# Side-chain replacements in a nanobody against a DUF2249 protein

How does a binder hold a helix whose face is mostly alanine and glycine? This site on a DUF2249 domain-containing protein from Actinomycetaceae offers little side chain to grasp along that helix, while its surroundings mix leucines, glutamates and exposed backbone.

Target sequence: MSHECQCNNDDTVEETLDVLEIPHTVRHAAILGALAALPVNGSLLLKAPHMPNPLLSEVKDLEGEFNHEVVKDGPEHWLVRLRRAA

Starting nanobody, numbered sequentially along the chain: EVQLVESGGGLVQAGGSLRLSCAASGFTVKINPMTWYRQAPGKEREWVAAIFPGNMRLYADSVKGRFTISRDNSKNTVYLQMNSLKPEDTAVYYCNVVRFDDSGKLRHYWGQGTQVTVSS

Computed backbone of the complex, before any changes:
């Protein structure tokens, strides 16, 4: 584990979930489970090699209310913040 | 069969430390979101910390900097290291996993809880 010294930053470093670190066969289930485990007003930053439109469609089926924001729109990767509103 | 068994709770003085364990069976902690919740008497259950695939971790603001969630995949166990404990940390602590059930729906599964009591 490489250690970068940013420990004095008062801003919370937003945790990033890199989809490529999750085995492909369980990737969508694991991400949907992670969203369902978020508290209300909690968020996670999803890192993906493409815009994750199929996953975003599946998020609509989760209990609760979620929204998303595209933080980085390619071209190397996408960063999409998913936030639990309810 | 999903089972979660919490342990490691007890009575501790303010400023002290405790380490909670959650032994899991029926699934692997490596690829499932694992969460600690707590519930004080007469209060709503409160989300505390979670660990996700890829070791992404989230903490409630009230415990950030004092609590650390971790896991040992070889023992299929999740831990909550609690330092600098305060009386307001007094609660029953529950381990939780979110998984698809047999009908294809996401469900929360809970352990029985372990009591943490922090005296002033």
């Amino acid at each position: 584990m490489s250690h970068e010294c940013q420990c004095n930053n008062d801003d919370t470093v937003e945790e990033t979930l890199d989809v490529l670190e999750i085995p492909h066969t369980v990737r969508h289930a694991a991400i949907l489970g992670a969203l369902a485990a978020l508290p209300v007003n909690g968020s996670l930053l999803l890192k993906a090699p493409h815009m994750p439109n199929p996953l975003l469609s599946e998020v609509k089926d989760l209990e609760g209310e979620f929204n998303h924001e595209v933080v980085k729109d390619g071209p190397e990767h996408w960063l999409v913040r998913l936030r639990r509103a309810a | 069969e999903v089972q979660l068994v919490e342990s490691g709770g007890g009575l501790v003085q303010a400023g002290g430390s405790l380490r909670l364990s959650c032994a899991a069976s029926g699934f692997t902690v490596k690829i499932n979101p694992m969460t600690w919740y707590r519930q004080a008497p007469g209060k709503e259950r409160e989300w505390v910390a979670a660990i996700f695939p890829g070791n992404m971790r989230l903490y409630a603001d009230s415990v950030k900097g004092r609590f650390t969630i971790s896991r040992d995949n070889s023992k299929n166990t999740v831990y909550l290291q609690m330092n600098s404990l305060k009386p307001e940390d007094t609660a029953v602590y529950y381990c939780n996993v979110v998984r698809f059930d047999d009908s294809g729906k996401l469900r929360h599964y809970w352990g029985q809880g372990t009591q943490v009591t922090v005296s002033s």

All structures and binding effects were computed, and none was tested experimentally. Each variant was made from the parent, the best design so far, and its replacements were carried forward only where stated.

## L to Y at position 58

The tyrosine variant's predicted grip on the target loosened greatly. L58 in CDR2 had only grazed target L38 and S43, and the variant had no reliable binding position. The larger ring may not have fitted there.

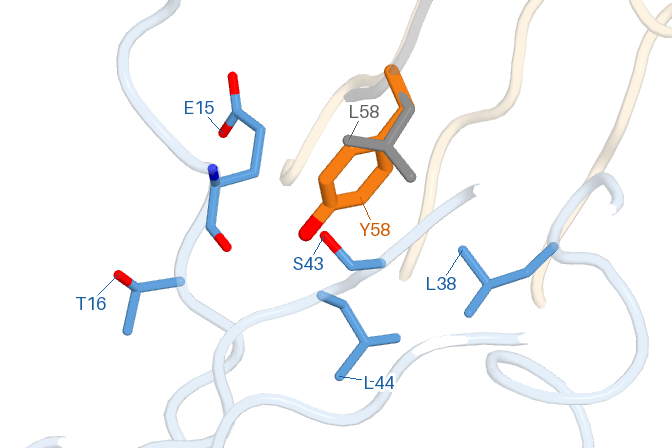
L to Y at position 58, overlaid on the parent's pose near target L38 and S43, with the old side chain gray, the new orange and target residues blue. In every panel, a dashed line is a polar contact in that particular model; the description keeps to bonds found in a majority of the models.

## F to T at position 52 and L to W at position 106

For modelled binding, this pair was very harmful. F52 in CDR2 had rested against target A34, and L106 in CDR3 against target L32 and G33. No convincing complex emerged, perhaps because one helix contact shrank while the other became crowded.

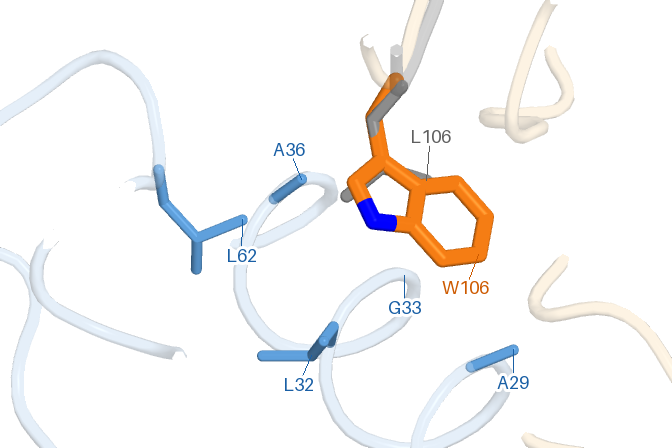
L to W at position 106, overlaid on the parent's pose near target L32 and G33.

## G to V at position 54 and L to V at position 106

Set against the parent, the double valine variant was a much weaker predicted binder. G54 in CDR2 had brushed target E21, but the variant's placement was uncertain. Valine could have strained that loop or, at 106, fallen short of the helix.

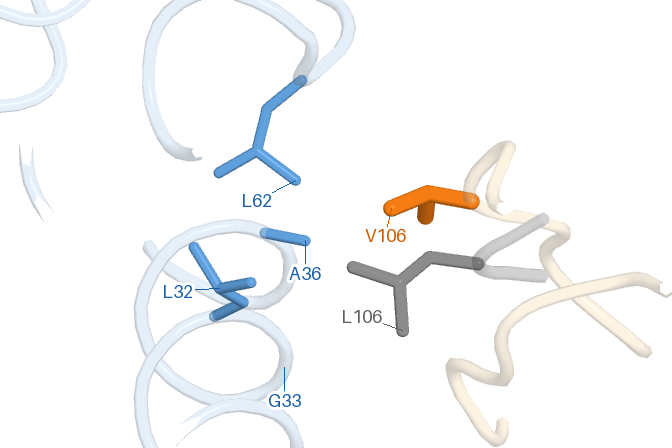
L to V at position 106, beside target L32, G33 and A36.

## T to N at position 35 and L to F at position 58

With these replacements, contact with the target was expected to weaken sharply. T35 in CDR1 had lightly touched target A37. Without a dependable complex, a polar amide beside that methyl group and a bulky ring at 58 both remained possible causes.

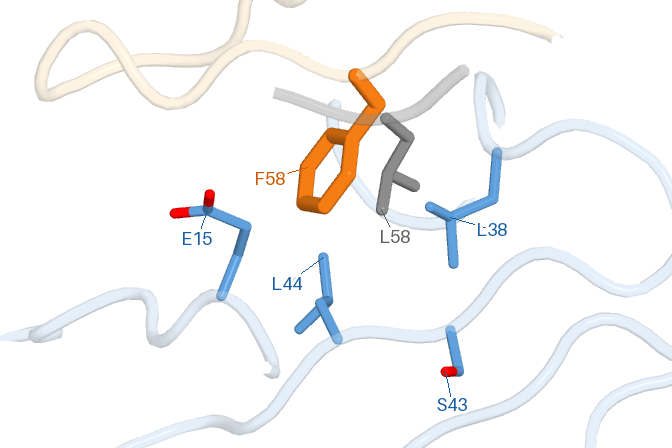
L to F at position 58, near target L38, S43 and L44.

## F to H at position 52 and G to D at position 54

This variant's computed affinity was far lower than the parent's, and it found no clear seat. Histidine made the contact with target A34 more polar, while aspartate may have been repelled by target E21.

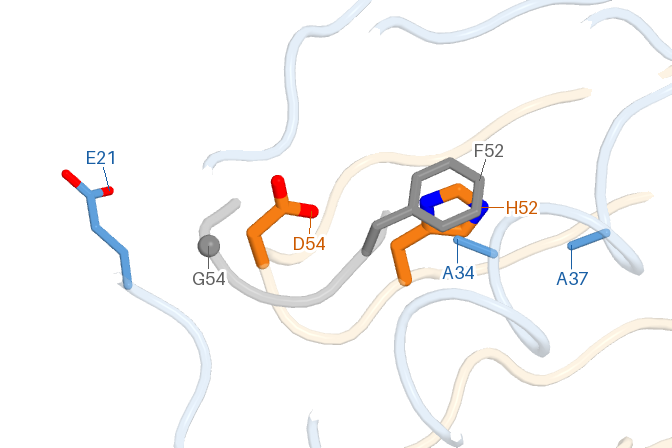
F to H at position 52 and G to D at position 54, with target E21, A34 and A37.

## M to T at position 56 and L to G at position 106

The modelled grip loosened markedly with this pair. M56 in CDR2 had lain across target E15, T16, L17 and L44. Both replacements removed nonpolar surface, which might explain why no bound arrangement was well defined.

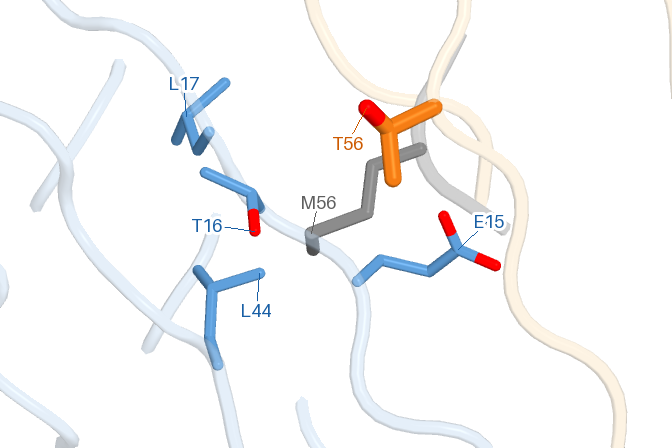
M to T at position 56, beside target E15, T16, L17 and L44.

## M to L at position 56

For predicted binding, leucine was highly beneficial, and this variant became the parent. L56 kept the contacts with target E15, T16 and L17 but gave up target L44. The contacts alone did not explain the gain, though leucine is less flexible than methionine and may cost less to hold still.

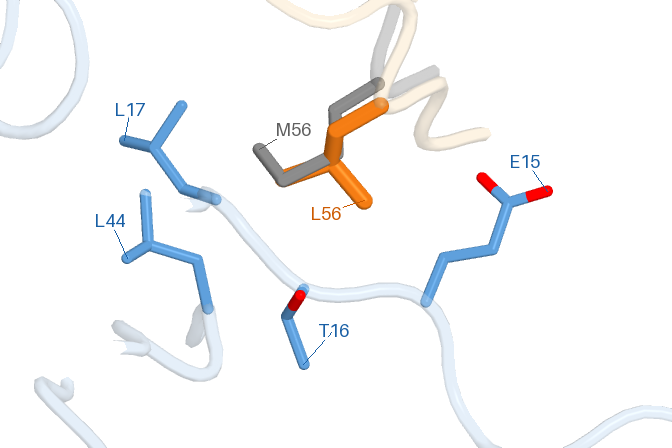
M to L at position 56, beside target E15, T16, L17 and L44.

## P to I at position 33 and F to Y at position 100

This variant was modelled as a far weaker binder than the parent. P33 in CDR1 had covered target G33, A34 and A37, and F100 in CDR3 had met target A29 and L32. Placement became unreliable, possibly from extra bulk against the helix or a hydroxyl on a nonpolar patch.

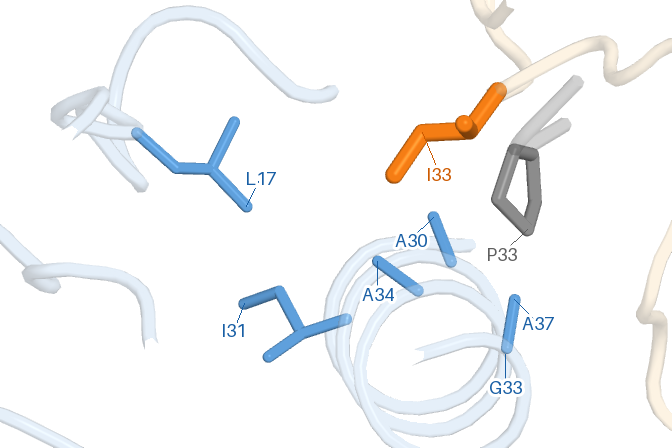
P to I at position 33, facing target G33, A34 and A37.

## T to L at position 35 and H to Y at position 108

When both were applied, the predicted interaction weakened severely. T35 and CDR3's H108 had just reached target A37 and A36, respectively. The variant gave no trustworthy complex, suggesting that light contact need not mean spare room.

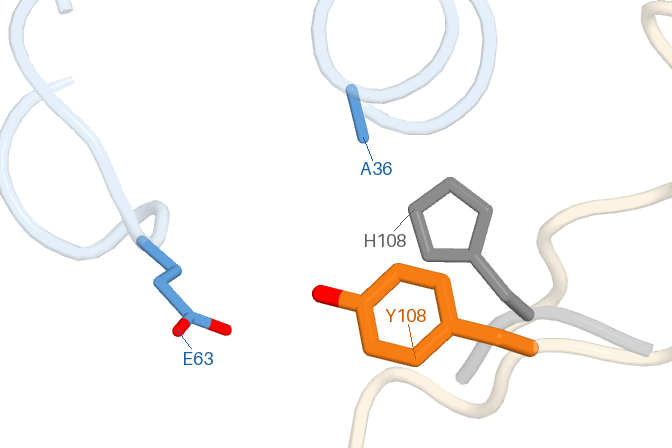
H to Y at position 108, overlaid on the parent's pose near target A36 and E63.

## G to L at position 54

The leucine variant's estimated affinity was much lower than the parent's. L54 reached target L17 and E21, F52 gained target L38 and L44, and L106 gained target L62. However, P53 lost target I22, and L56 lost target T16 and L17. The new side chain apparently displaced its CDR2 neighbours from useful contacts.

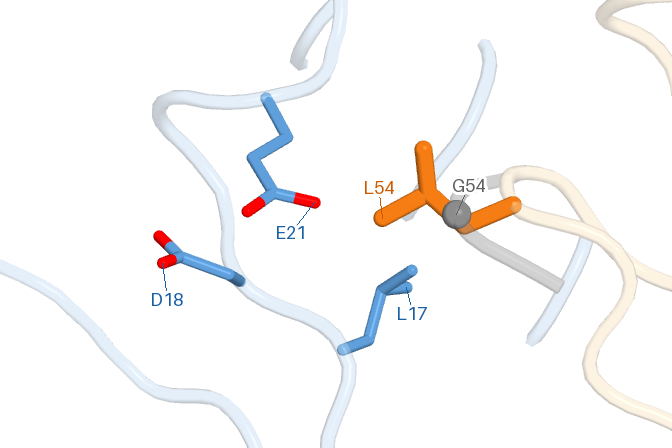
G to L at position 54, near target L17, D18 and E21.

## F to Y at position 100 and L to A at position 106

This variant's computed grip loosened greatly, leaving its position unresolved. Tyrosine added a hydroxyl to the ring that had met target A29 and L32, and alanine shortened the side chain that had covered target G33. Either could have unsettled CDR3.

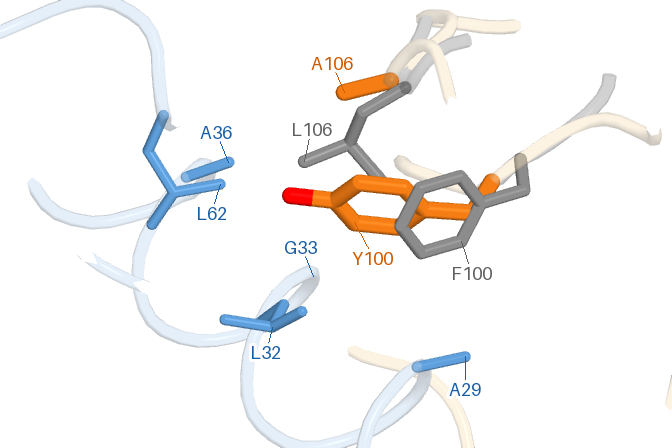
F to Y at position 100 and L to A at position 106, with target A29, L32 and G33.

## G to P at position 54 and N to L at position 55

These neighbouring replacements were very harmful to predicted binding. G54 and N55 had only skimmed target E21 and E15, respectively, yet no credible complex remained. The cost may have lain in CDR2's shape, since proline forbids many backbone angles open to glycine.

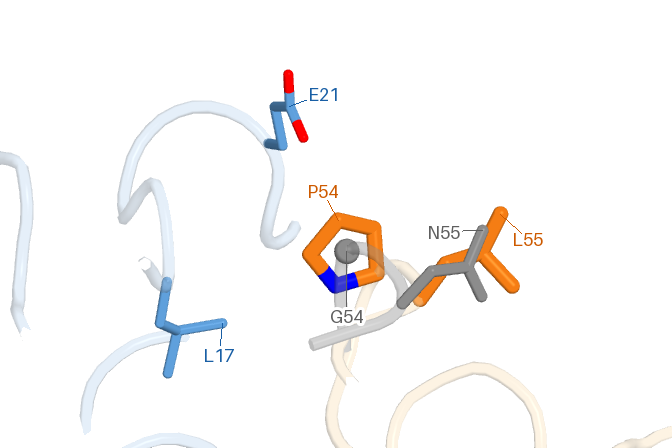
G to P at position 54 and N to L at position 55, near target L17 and E21.

## L to A at position 56 and L to G at position 106

Against the parent, this variant was a much weaker binder in the model, with no settled placement. Trimming both leucines probably uncovered target E15 through L17 on one side and target G33 on the other.

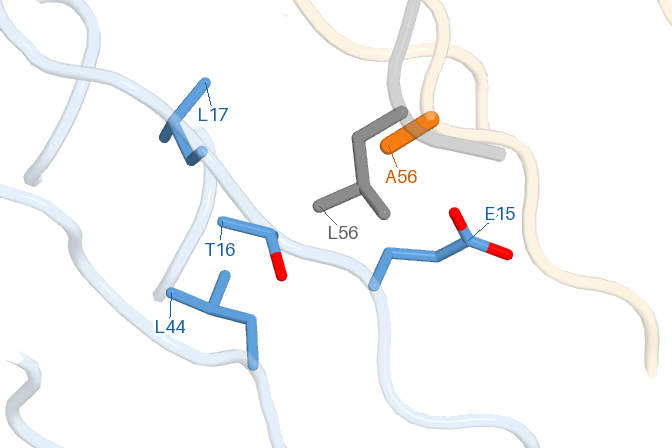
L to A at position 56, beside target E15, T16 and L17.

## L to Q at position 58 and V to P at position 98

With this pair, contact was expected to strengthen, and both replacements entered the parent. Q58 hydrogen-bonded to the backbone of target S43, which leucine's side chain could not do. P98 in CDR3 kept valine's contacts with target G33 and A37 and added target A36.

Elsewhere, F52 gained target L44 and H108 settled against target A36, while L56 lost target T16 and binder R57 lost a backbone hydrogen bond to target E15. Either replacement, or both, could have supplied the benefit.

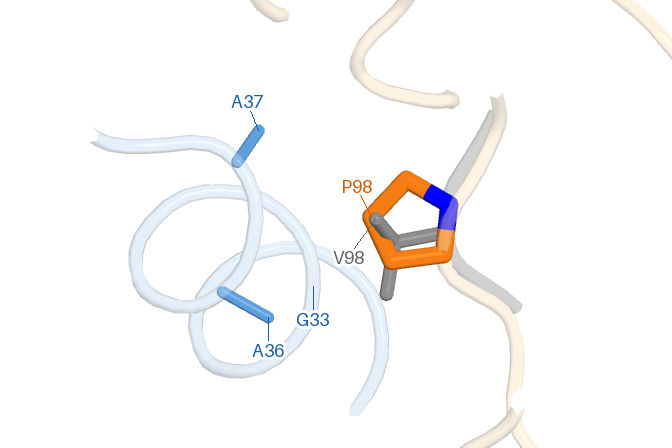
V to P at position 98, facing target G33, A36 and A37.

## I to Y at position 31 and Q to N at position 58

This variant's predicted affinity was lower than the parent's. In CDR1, Y31 traded isoleucine's contact with target V26 for target I22 and P23. N58 held no lasting contact, plausibly because its amide, one carbon shorter, could not reach the backbone of target S43.

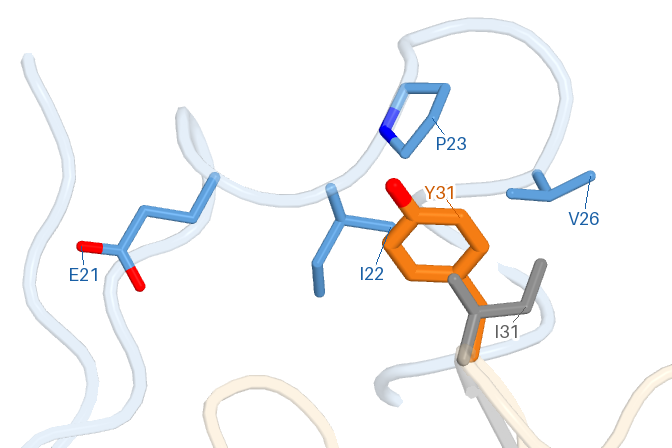
I to Y at position 31, near target I22, P23 and V26.

## I to Y at position 31 and P to A at position 33

The modelled grip tightened with this pair, and the variant became the parent. Y31 again met target I22 and P23, while A33 kept target A34 but released target G33 and A37. F52 gained target L38, and L56 regained target T16. Alanine may have let CDR2 settle closer, although neither replacement was tested alone.

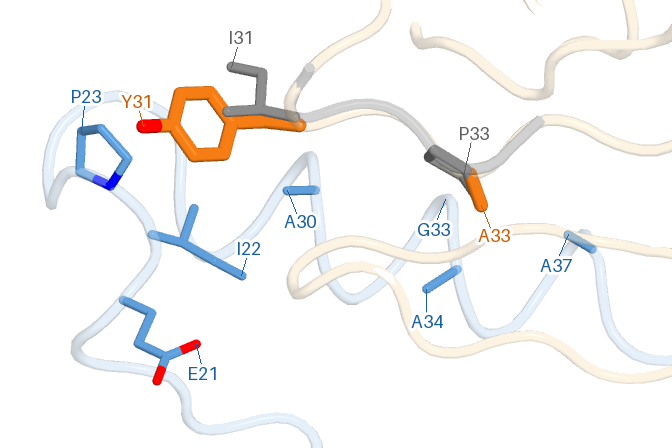
I to Y at position 31 and P to A at position 33, with target I22, P23 and A34.

## F to Y at position 52 and L to F at position 56

For computed binding, these aromatic replacements were harmful. Y52 retained target A34 and L38 but lost target L44. F56 took up that contact while losing target T16, and Y31 gained target V26. The two CDR2 rings may have competed for space.

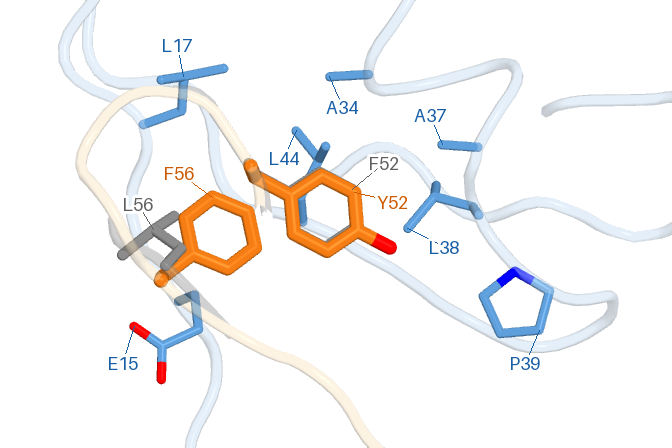
F to Y at position 52 and L to F at position 56, with target L17, A34, L38 and L44.

## L to R at position 56 and F to W at position 100

This variant was a far weaker predicted binder than the parent. R56 lay against target E15 and hydrogen-bonded to its backbone, but lost target T16 and L17. W100 kept target A29 and L32, and Y31 gained target V26. The new bond may not have repaid the lost packing, though tryptophan could also have contributed.

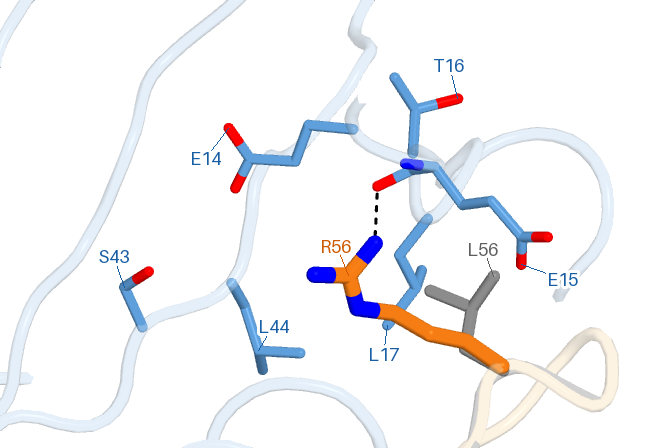
L to R at position 56, near target E15, T16 and L17.

## The resulting design and what the site favored

The best design, predicted to bind far better than the start, carried Y31, A33, L56, Q58 and P98: EVQLVESGGGLVQAGGSLRLSCAASGFTVKYNAMTWYRQAPGKEREWVAAIFPGNLRQYADSVKGRFTISRDNSKNTVYLQMNSLKPEDTAVYYCNVPRFDDSGKLRHYWGQGTQVTVSS

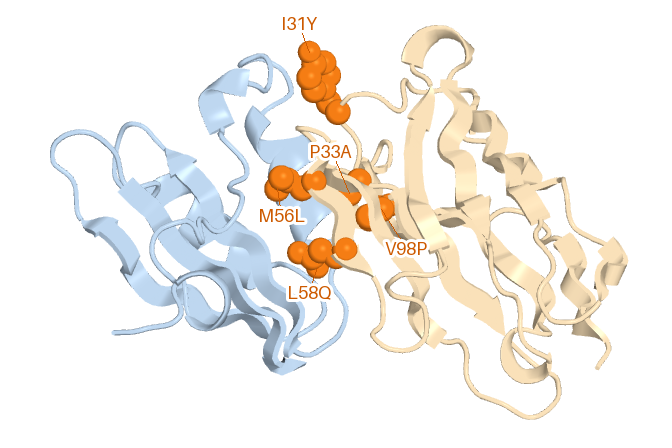
The final complex, with the target pale blue, the binder pale orange and side chains changed from the start as orange spheres.

The predictions favored nonpolar cover for the target helix: compact binder residues at 33 and 98, flanked by F52, F100 and L106. Binder Y31 and P53 covered the loop around target I22. At binder position 56, leucine gave the only gain traced to a single replacement, whereas variants with smaller, aromatic or charged residues there fared worse, always alongside another change.

The favored hydrogen bonds went to the target's backbone, from framework W47 to target A37 and from Q58 to target S43, where an amide of glutamine's length appeared to suit.

The predictions also favored keeping binder G54 and avoiding aromatic rings at 58. Less certainly, because these changes came in pairs, they argued against added polarity at 52 or 100, more bulk at 33 and a shorter side chain at 106.